The binder covers a surface of the target, a eumetazoan dienelactone hydrolase domain-containing protein, where a helix bearing methionine and leucine emerges among several loops. The loops offer further hydrophobic side chains, mixed with polar and charged groups, and a strand contributes a phenylalanine. The binder is a nanobody (VHH) that meets this surface with its three complementarity-determining regions (CDRs) and part of its framework. Every structure, and every gain, loss or lack of change, is a computed estimate rather than a measurement.

Target sequence: MVGVTGFGMGGALSLAAGALLQDGVDAIAPFYGIPDEKLCNVSTIKCPVQCHFGALDDMVGFSSRKDAEKLEEKLKAGKVDYEMNIYDGAAHAFTNGIGPNYNTDSCHLALERLFTFMNKSLVE

Starting nanobody sequence: EVQLVESGGGQVETGGSLRLSCQASGSGFSEYHMAWFRQRPGKEREFVATIYAIGGLTTYGSSVKGRFTISRDNAKSTVYLQMNSLKPEDTAVYYCYADREFFASWGQGTQVTVSS

In silico complex, binder last:
């Protein structure tokens, strides 16, 4: 079984992998990145998706709170098995431990959720 | 981590062209996904263009598609934004952005001013 996670543009690619390679991906956990709608249709993803976004993310057109809400609408419309996590107080790249937006509490919570999600989703 | 420095901004008339450059320093440039964002006066920072590390896949914001072209030269650790048919609404500070796994970096920005 294969799980895919990614951060920023890697997060966008993780969703794209799920939509385009369907049989090859068994769980997806994107962090603060959404693929362009002309690249893929996220509503077609067949595996579980655990999303992670910062509530203060201001990268409009890519990972803002409003963009994450639009992503959720598409996943819901496709009946995708998804979980949407939006972290109060976190901005873009809140897991980057050497960056200005590092948010310790949100990062630790997100990584704990990631571990639990992948452990559950990739067992059988 | 990678450090990013933008250049090539300036003042240009409506209909004109500019080419922005973003020089990266640090290791592993070819593994980074690169993008341009911009911040117009009084607006939030918005997506302009992306070029992914693998396969050179590019995507564009709807307001710039057909007018702007993003490219990269891994040998020079540089990403470019060719901006054609410029409009006053393209006036903004343009930021280079790079990410790879947990790492994300912004440049300091370069001002583009399009006069009517």
């Amino acid at each position: 079984m294969v799980g895919v996670t990614g951060f920023g543009m890697g997060g966008a690619l993780s969703l794209a992998a799920g939509a385009l390679l369907q049989d090859g991906v068994d769980a997806i956990a994107p962090f603060y990145g959404i693929p362009d709608e002309k690249l893929c249709n996220v509503s077609t993803i067949k595996c579980p998706v655990q999303c992670h976004f910062g509530a203060l993310d201001d990268m409009v057109g890519f990972s803002s709170r409003k963009d994450a809400e639009k992503l959720e609408e598409k996943l819901k419309a496709g009946k995708v098995d998804y979980e949407m996590n939006i972290y109060d107080g976190a901005a873009h790249a809140f897991t980057n431990g050497i960056g200005p937006n590092y948010n310790t509490d949100s990062c630790h919570l997100a990584l704990e959720r990631l571990f639990t999600f992948m452990n559950k989703s990739l067992v059988e | 981590e990678v450090q990013l420095v933008e250049s090539g901004g300036g003042q240009v008339e409506t209909g004109g062209s500019l080419r922005l450059s973003c020089q990266a320093s640090g290791s592993g440039f070819s593994e980074y996904h690169m993008a341009w964002f911009r911040q117009r006066p009084g607006k939030e920072r918005e997506f302009v263009a992306t070029i992914y590390a693998i396969g050179g896949l590019t995507t564009y914001g709807s307001s710039v598609k057909g007018r702007f072209t993003i490219s990269r030269d891994n040998a020079k650790s540089t990403v470019y934004l060719q901006m054609n048919s410029l409009k006053p609404e393209d006036t903004a500070v343009y930021y280079c952005y790079a990410d790879r796994e947990f790492f994300a970096s912004w440049g300091q920005g370069t001002q583009v001013t399009v006069s009517s």

Residues are numbered sequentially along each chain, not by an antibody scheme. Each design makes one substitution in the template, the best design so far, and is compared with it. The starting nanobody is the initial template.

Substituting L to H at position 57, in CDR2, gives a poorer predicted binder. Both the original leucine and the histidine rest against target L39. Since the contact survives, the cost probably comes from placing a polar ring beside an aliphatic side chain.

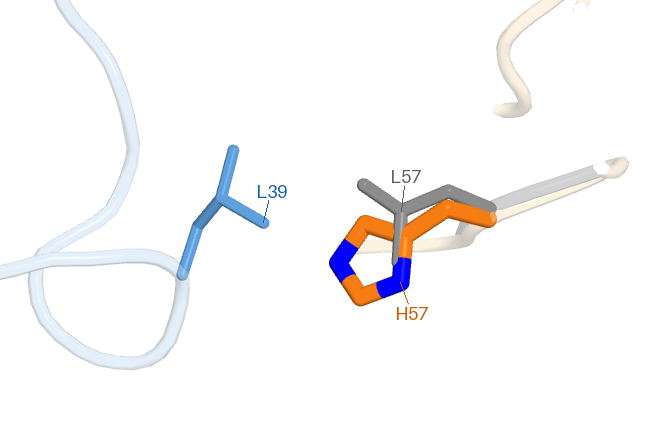
L to H at position 57, with the old side chain in gray, the new one in orange and target L39 in blue. The close-ups each come from a single predicted structure, whose polar contacts are dashed; the discussion ignores those that don't recur across predictions.

With L to V at position 57, predicted binding is about the same, and the template keeps its leucine. The shorter valine only grazes target L39. Close contact here therefore seems dispensable when the side chain stays nonpolar.

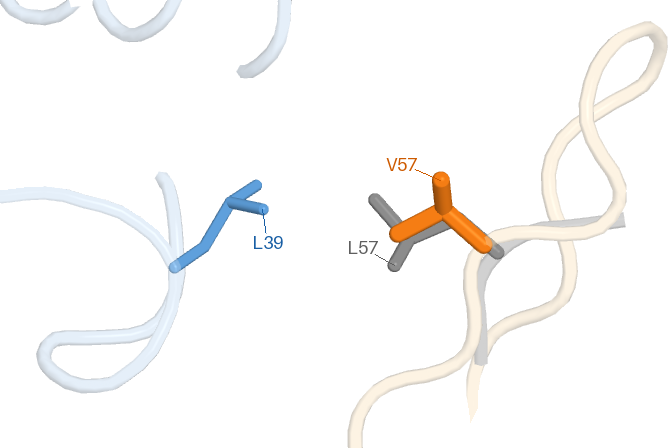
L to V at position 57, shown with target L39.

The design with Y to S at position 52, also in CDR2, is predicted to bind far worse. The tyrosine lies across M9 and L13 of the target helix, whereas the serine variant cannot be placed reliably on the target. Serine is presumably too small to cover this hydrophobic patch.

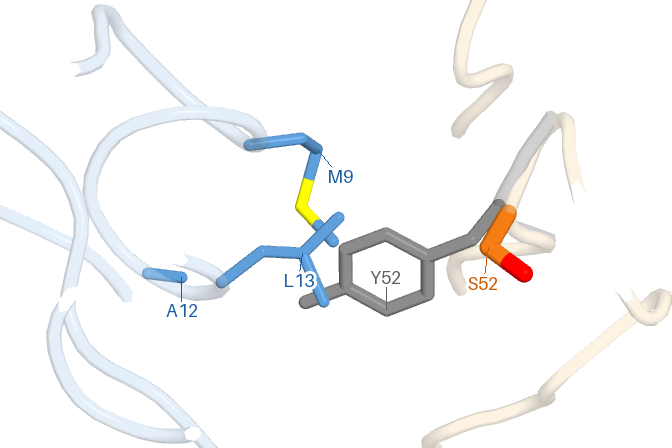
Y to S at position 52, with target M9, A12 and L13.

In CDR3, Y to F at position 97 is strongly disfavored by the calculation. The tyrosine contacts target M9, M59 and H92 and forms a hydrogen bond to H92. With phenylalanine, no dependable complex emerges. The two residues differ only by a hydroxyl, which suggests that the hydrogen bond is important.

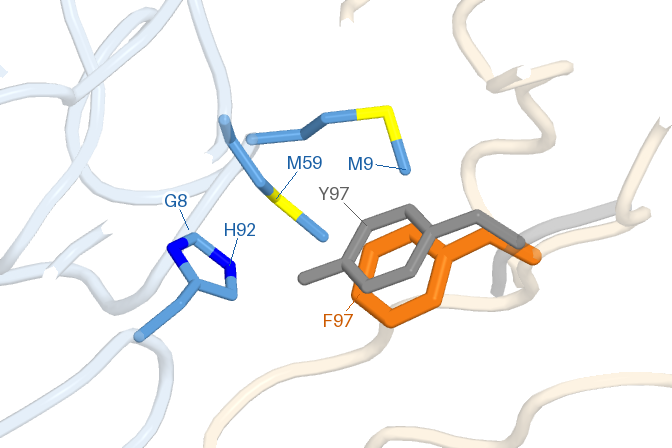
Y to F at position 97, with target G8, M9, M59 and H92.

Y to R at position 97 leaves predicted binding essentially unchanged and is not carried forward. Arginine gives up target M59 but still lies against M9 and H92 and hydrogen bonds to the latter. Elsewhere, binder T59 gains contact with target L39, while binder E44 comes near the similarly charged target D58. A long side chain with a polar tip appears able to stand in for tyrosine.

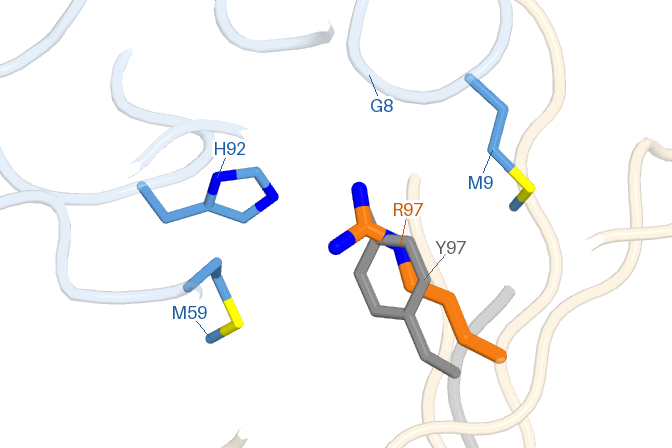
Y to R at position 97, with target G8, M9, M59 and H92.

By the model, D to E at position 99 in CDR3 makes the nanobody much less likely to bind. The aspartate sits against target G8 and M9 and hydrogen bonds to the M9 backbone, at the start of the helix. The glutamate variant has no well-defined bound position. Because the charge is conserved, the likely problem is that the extra methylene pushes the carboxylate out of place.

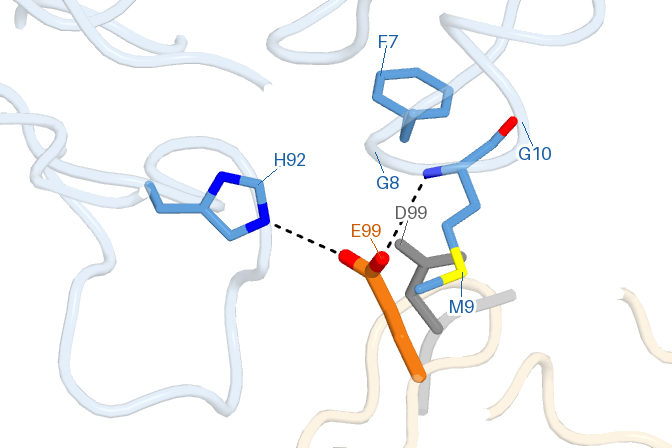
D to E at position 99, with target F7, G8, M9, G10 and H92.

Y to W at position 97 yields a poorer predicted binder. Tryptophan retains the contacts with target M9, M59 and H92 and also reaches F62, but it makes no hydrogen bond to H92. The added hydrophobic contact apparently does not repay that loss.

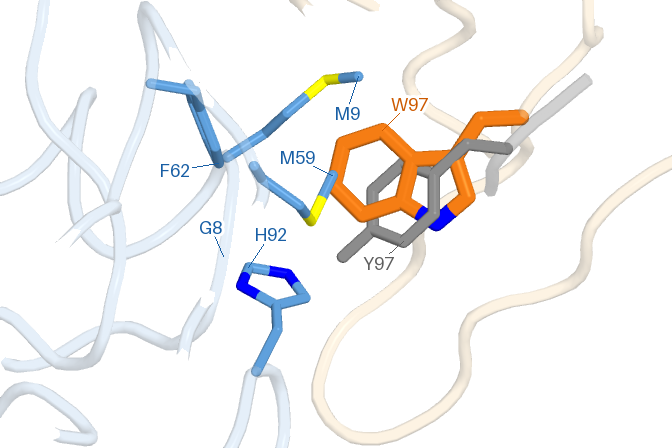
Y to W at position 97, with target M9, M59, F62 and H92.

The calculation heavily disfavors Y to I at position 52. The tyrosine's contacts with target M9 and L13 give way to a complex too uncertain to interpret. Hydrophobicity alone thus seems insufficient, and the reach or flat face of the ring may be what suits this helix.

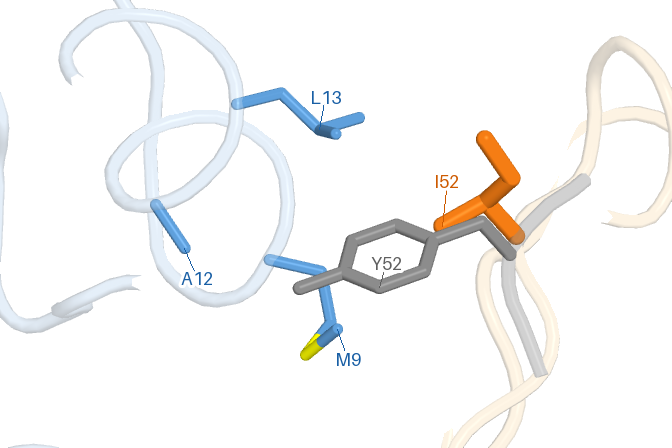
Y to I at position 52, with target M9, A12 and L13.

With F to S at position 102, in CDR3, the nanobody is predicted to bind worse. Phenylalanine touches target F7 and T95, while serine keeps only F7, and binder Y97 also loses contact with target M59. A small polar residue probably offers too little nonpolar surface to the F7 ring.

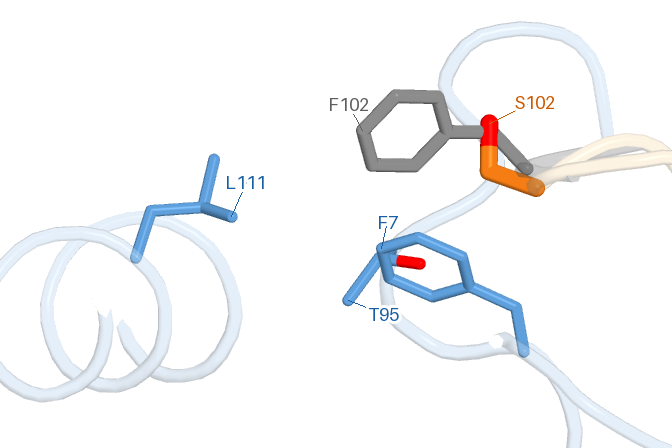
F to S at position 102, with target F7, T95 and L111.

F to W at position 102 is roughly neutral in the calculation, so the template stands. Tryptophan meets target F7 but not T95, and binder E46 picks up a contact with target V60. The site seems to tolerate a larger ring without benefiting from it.

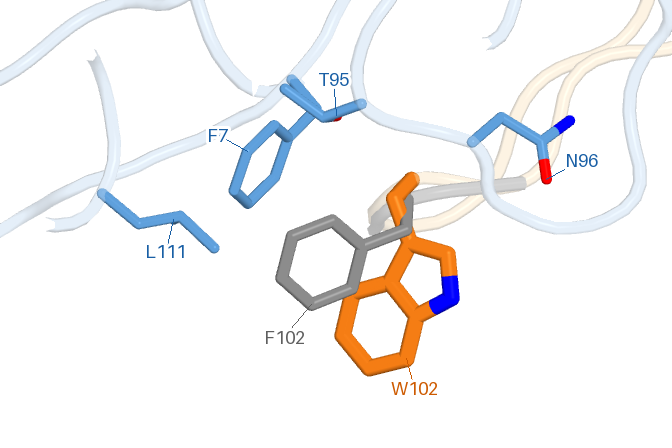
F to W at position 102, with target F7, T95, N96 and L111.

Substituting F to M at position 102 gives a better predicted binder, which becomes the template. Methionine also keeps target F7 and loses T95, so the contacts alone do not explain the gain. Its flexible, nonpolar chain may fit against F7 more easily than a rigid ring does.

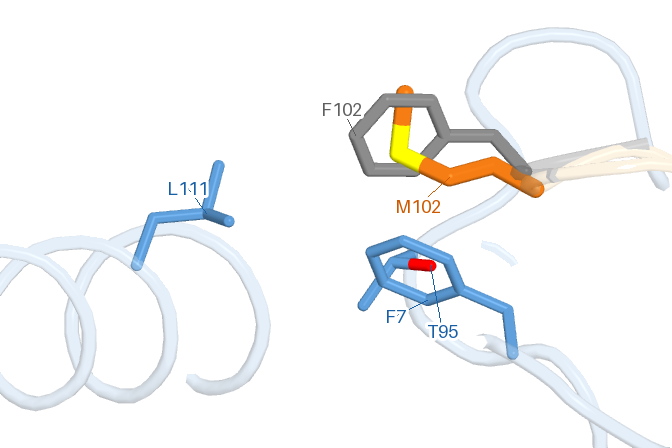
F to M at position 102, with target F7, T95 and L111.

In CDR2, T to V at position 50 is predicted to make binding far worse. Threonine adjoins target M9, and the valine variant finds no reliable placement. The two side chains are nearly the same size, which points to a role for the hydroxyl, although no hydrogen bond from it to the target is seen.

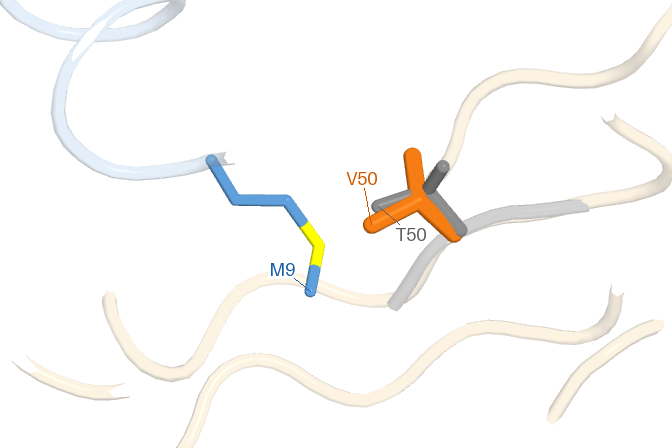
T to V at position 50, shown with target M9.

The design with A to Y at position 104, in CDR3, is much less likely to bind, by the model. In this template the alanine just brushes target A93 and N96. With tyrosine the bound arrangement is uncertain, plausibly because the ring has no room beside that target loop.

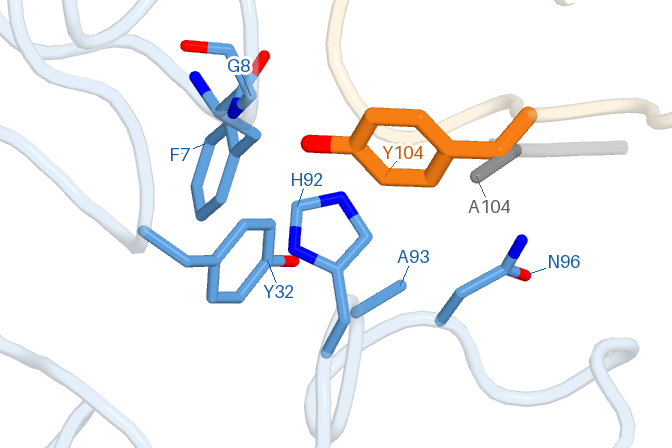
A to Y at position 104, with target F7, G8, Y32, H92, A93 and N96.

The calculation favors F to L at position 103, in CDR3, and the leucine joins M102 in the template. Old and new side chains both lean on target I98, so no change of partner accounts for the result. The smaller aliphatic residue may simply match the shape of isoleucine better.

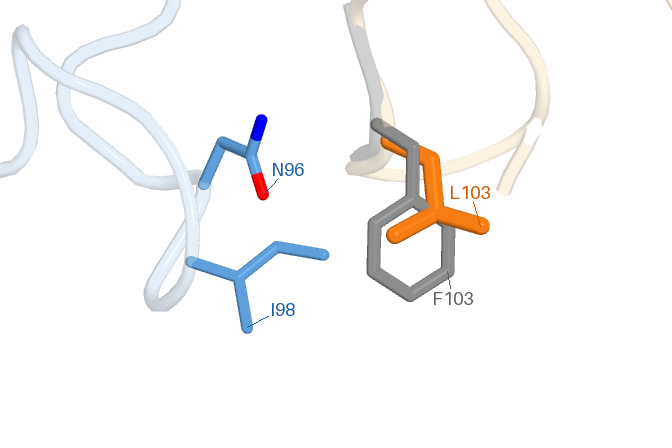
F to L at position 103, with target N96 and I98.

Y to S at position 97 produces a poorer predicted binder. Serine loses target M59 and H92, including the hydrogen bond, and scarcely reaches M9, while binder R45 gains contact with M59. Its hydroxyl is probably held too far from H92 to be useful. The contacts do not explain why the earlier phenylalanine substitution costs more than serine or tryptophan.

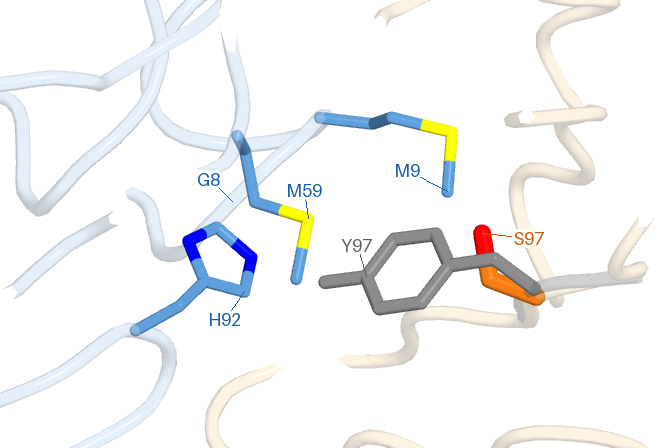
Y to S at position 97, with target G8, M9, M59 and H92.

With H to F at position 33, in CDR1, the nanobody is predicted to bind much worse. Histidine flanks target M9, but the phenylalanine variant yields no trustworthy complex. The larger ring may crowd the site, or the polar nitrogens of histidine may be needed.

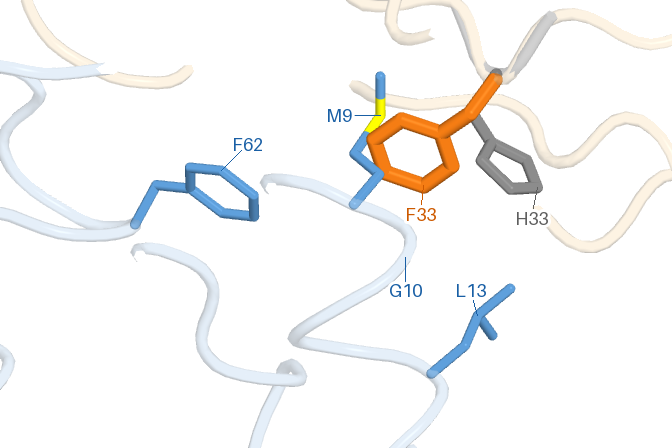
H to F at position 33, with the variant laid onto the template's pose beside target M9, G10, L13 and F62.

Y to R at position 52 gives a far poorer predicted binder. Where tyrosine covers target M9 and L13, arginine leaves the binding mode unresolved. It has ample length, but its flexible, charged side chain is probably a poor replacement for an aromatic ring on this nonpolar patch.

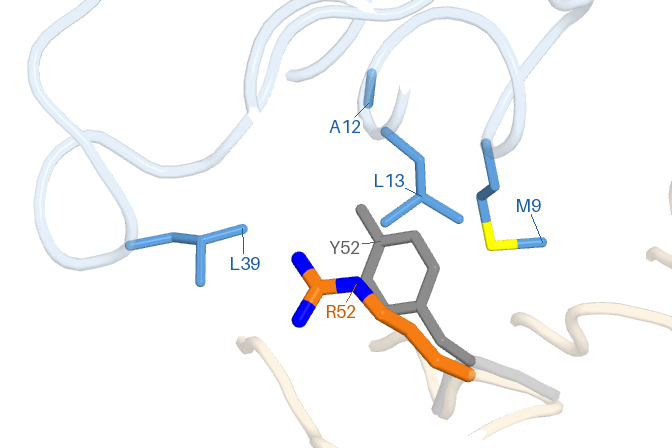
Y to R at position 52, with target M9, A12, L13 and L39.

A to V at position 104 is disfavored by the calculation. In the current template, the alanine backbone forms a hydrogen bond to target N96. Valine presses against target A93 but loses that bond, and binder A35 loses contact with target M9. The branched side chain may shift the nanobody out of its preferred position.

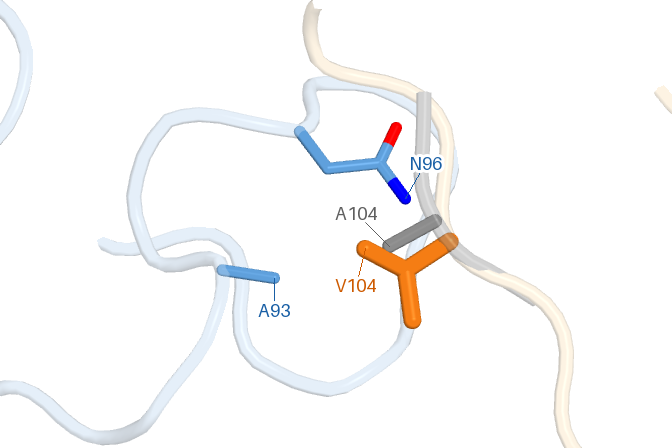
A to V at position 104, with target A93 and N96.

The design with A to D at position 104 is predicted to bind better and becomes the template. Aspartate contacts target A93 and hydrogen bonds to N96, which alanine reached through its backbone. Binder M102 gains contact with target T95, while binder Y97 lies less closely against target H92 but keeps its hydrogen bond. Since valine also meets A93, the polar bond to N96 is the likelier source of the gain.

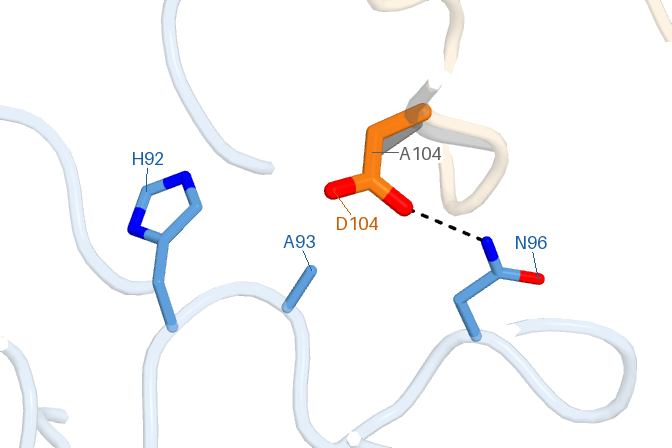
A to D at position 104, with target H92, A93 and N96.

The best design overall combines F to M at position 102, F to L at position 103 and A to D at position 104. It is a far better predicted binder than the starting nanobody, and its interface is modelled with confidence.

Final nanobody sequence: EVQLVESGGGQVETGGSLRLSCQASGSGFSEYHMAWFRQRPGKEREFVATIYAIGGLTTYGSSVKGRFTISRDNAKSTVYLQMNSLKPEDTAVYYCYADREMLDSWGQGTQVTVSS

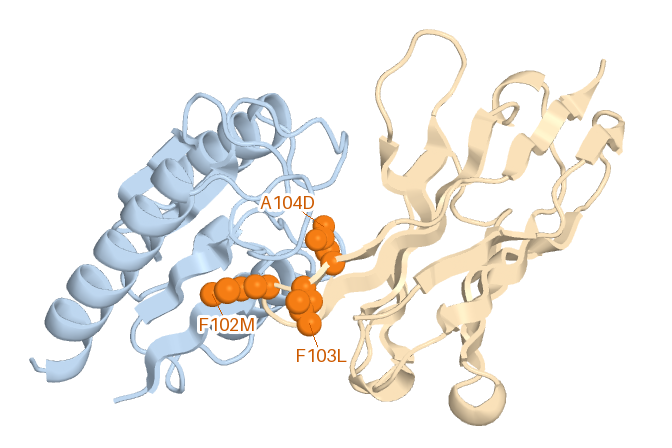
The final complex, with the target in pale blue, the binder in pale orange and the substituted side chains M102, L103 and D104 as orange spheres.

Against this target, the predictions favor a binder that surrounds target M9 with H33, A35, T50, Y52, Y97 and D99. The preferences in this group are narrow: histidine at 33, threonine at 50, tyrosine at 52 to span target M9 and L13, and the short carboxylate of aspartate at 99 to meet the M9 backbone. Position 97 calls for a side chain that can hydrogen bond to target H92, as tyrosine and arginine do, and position 57 suits an aliphatic residue. The nanobody framework, untested by substitution, adds aromatic contacts from F37 and W106 to target M59, and backbone hydrogen bonds from R45 and F47 to target V60.

The predicted gains lie in CDR3, with a flexible hydrophobic residue at 102 against target F7, leucine at 103 against I98, and a compact hydrogen-bonding residue at 104 beside N96. The calculations argue against histidine at 57, serine at 102, and valine or tyrosine at 104. They also warn against apparently conservative substitutions around target M9, where losing a hydroxyl or adding a methylene can sharply reduce predicted binding.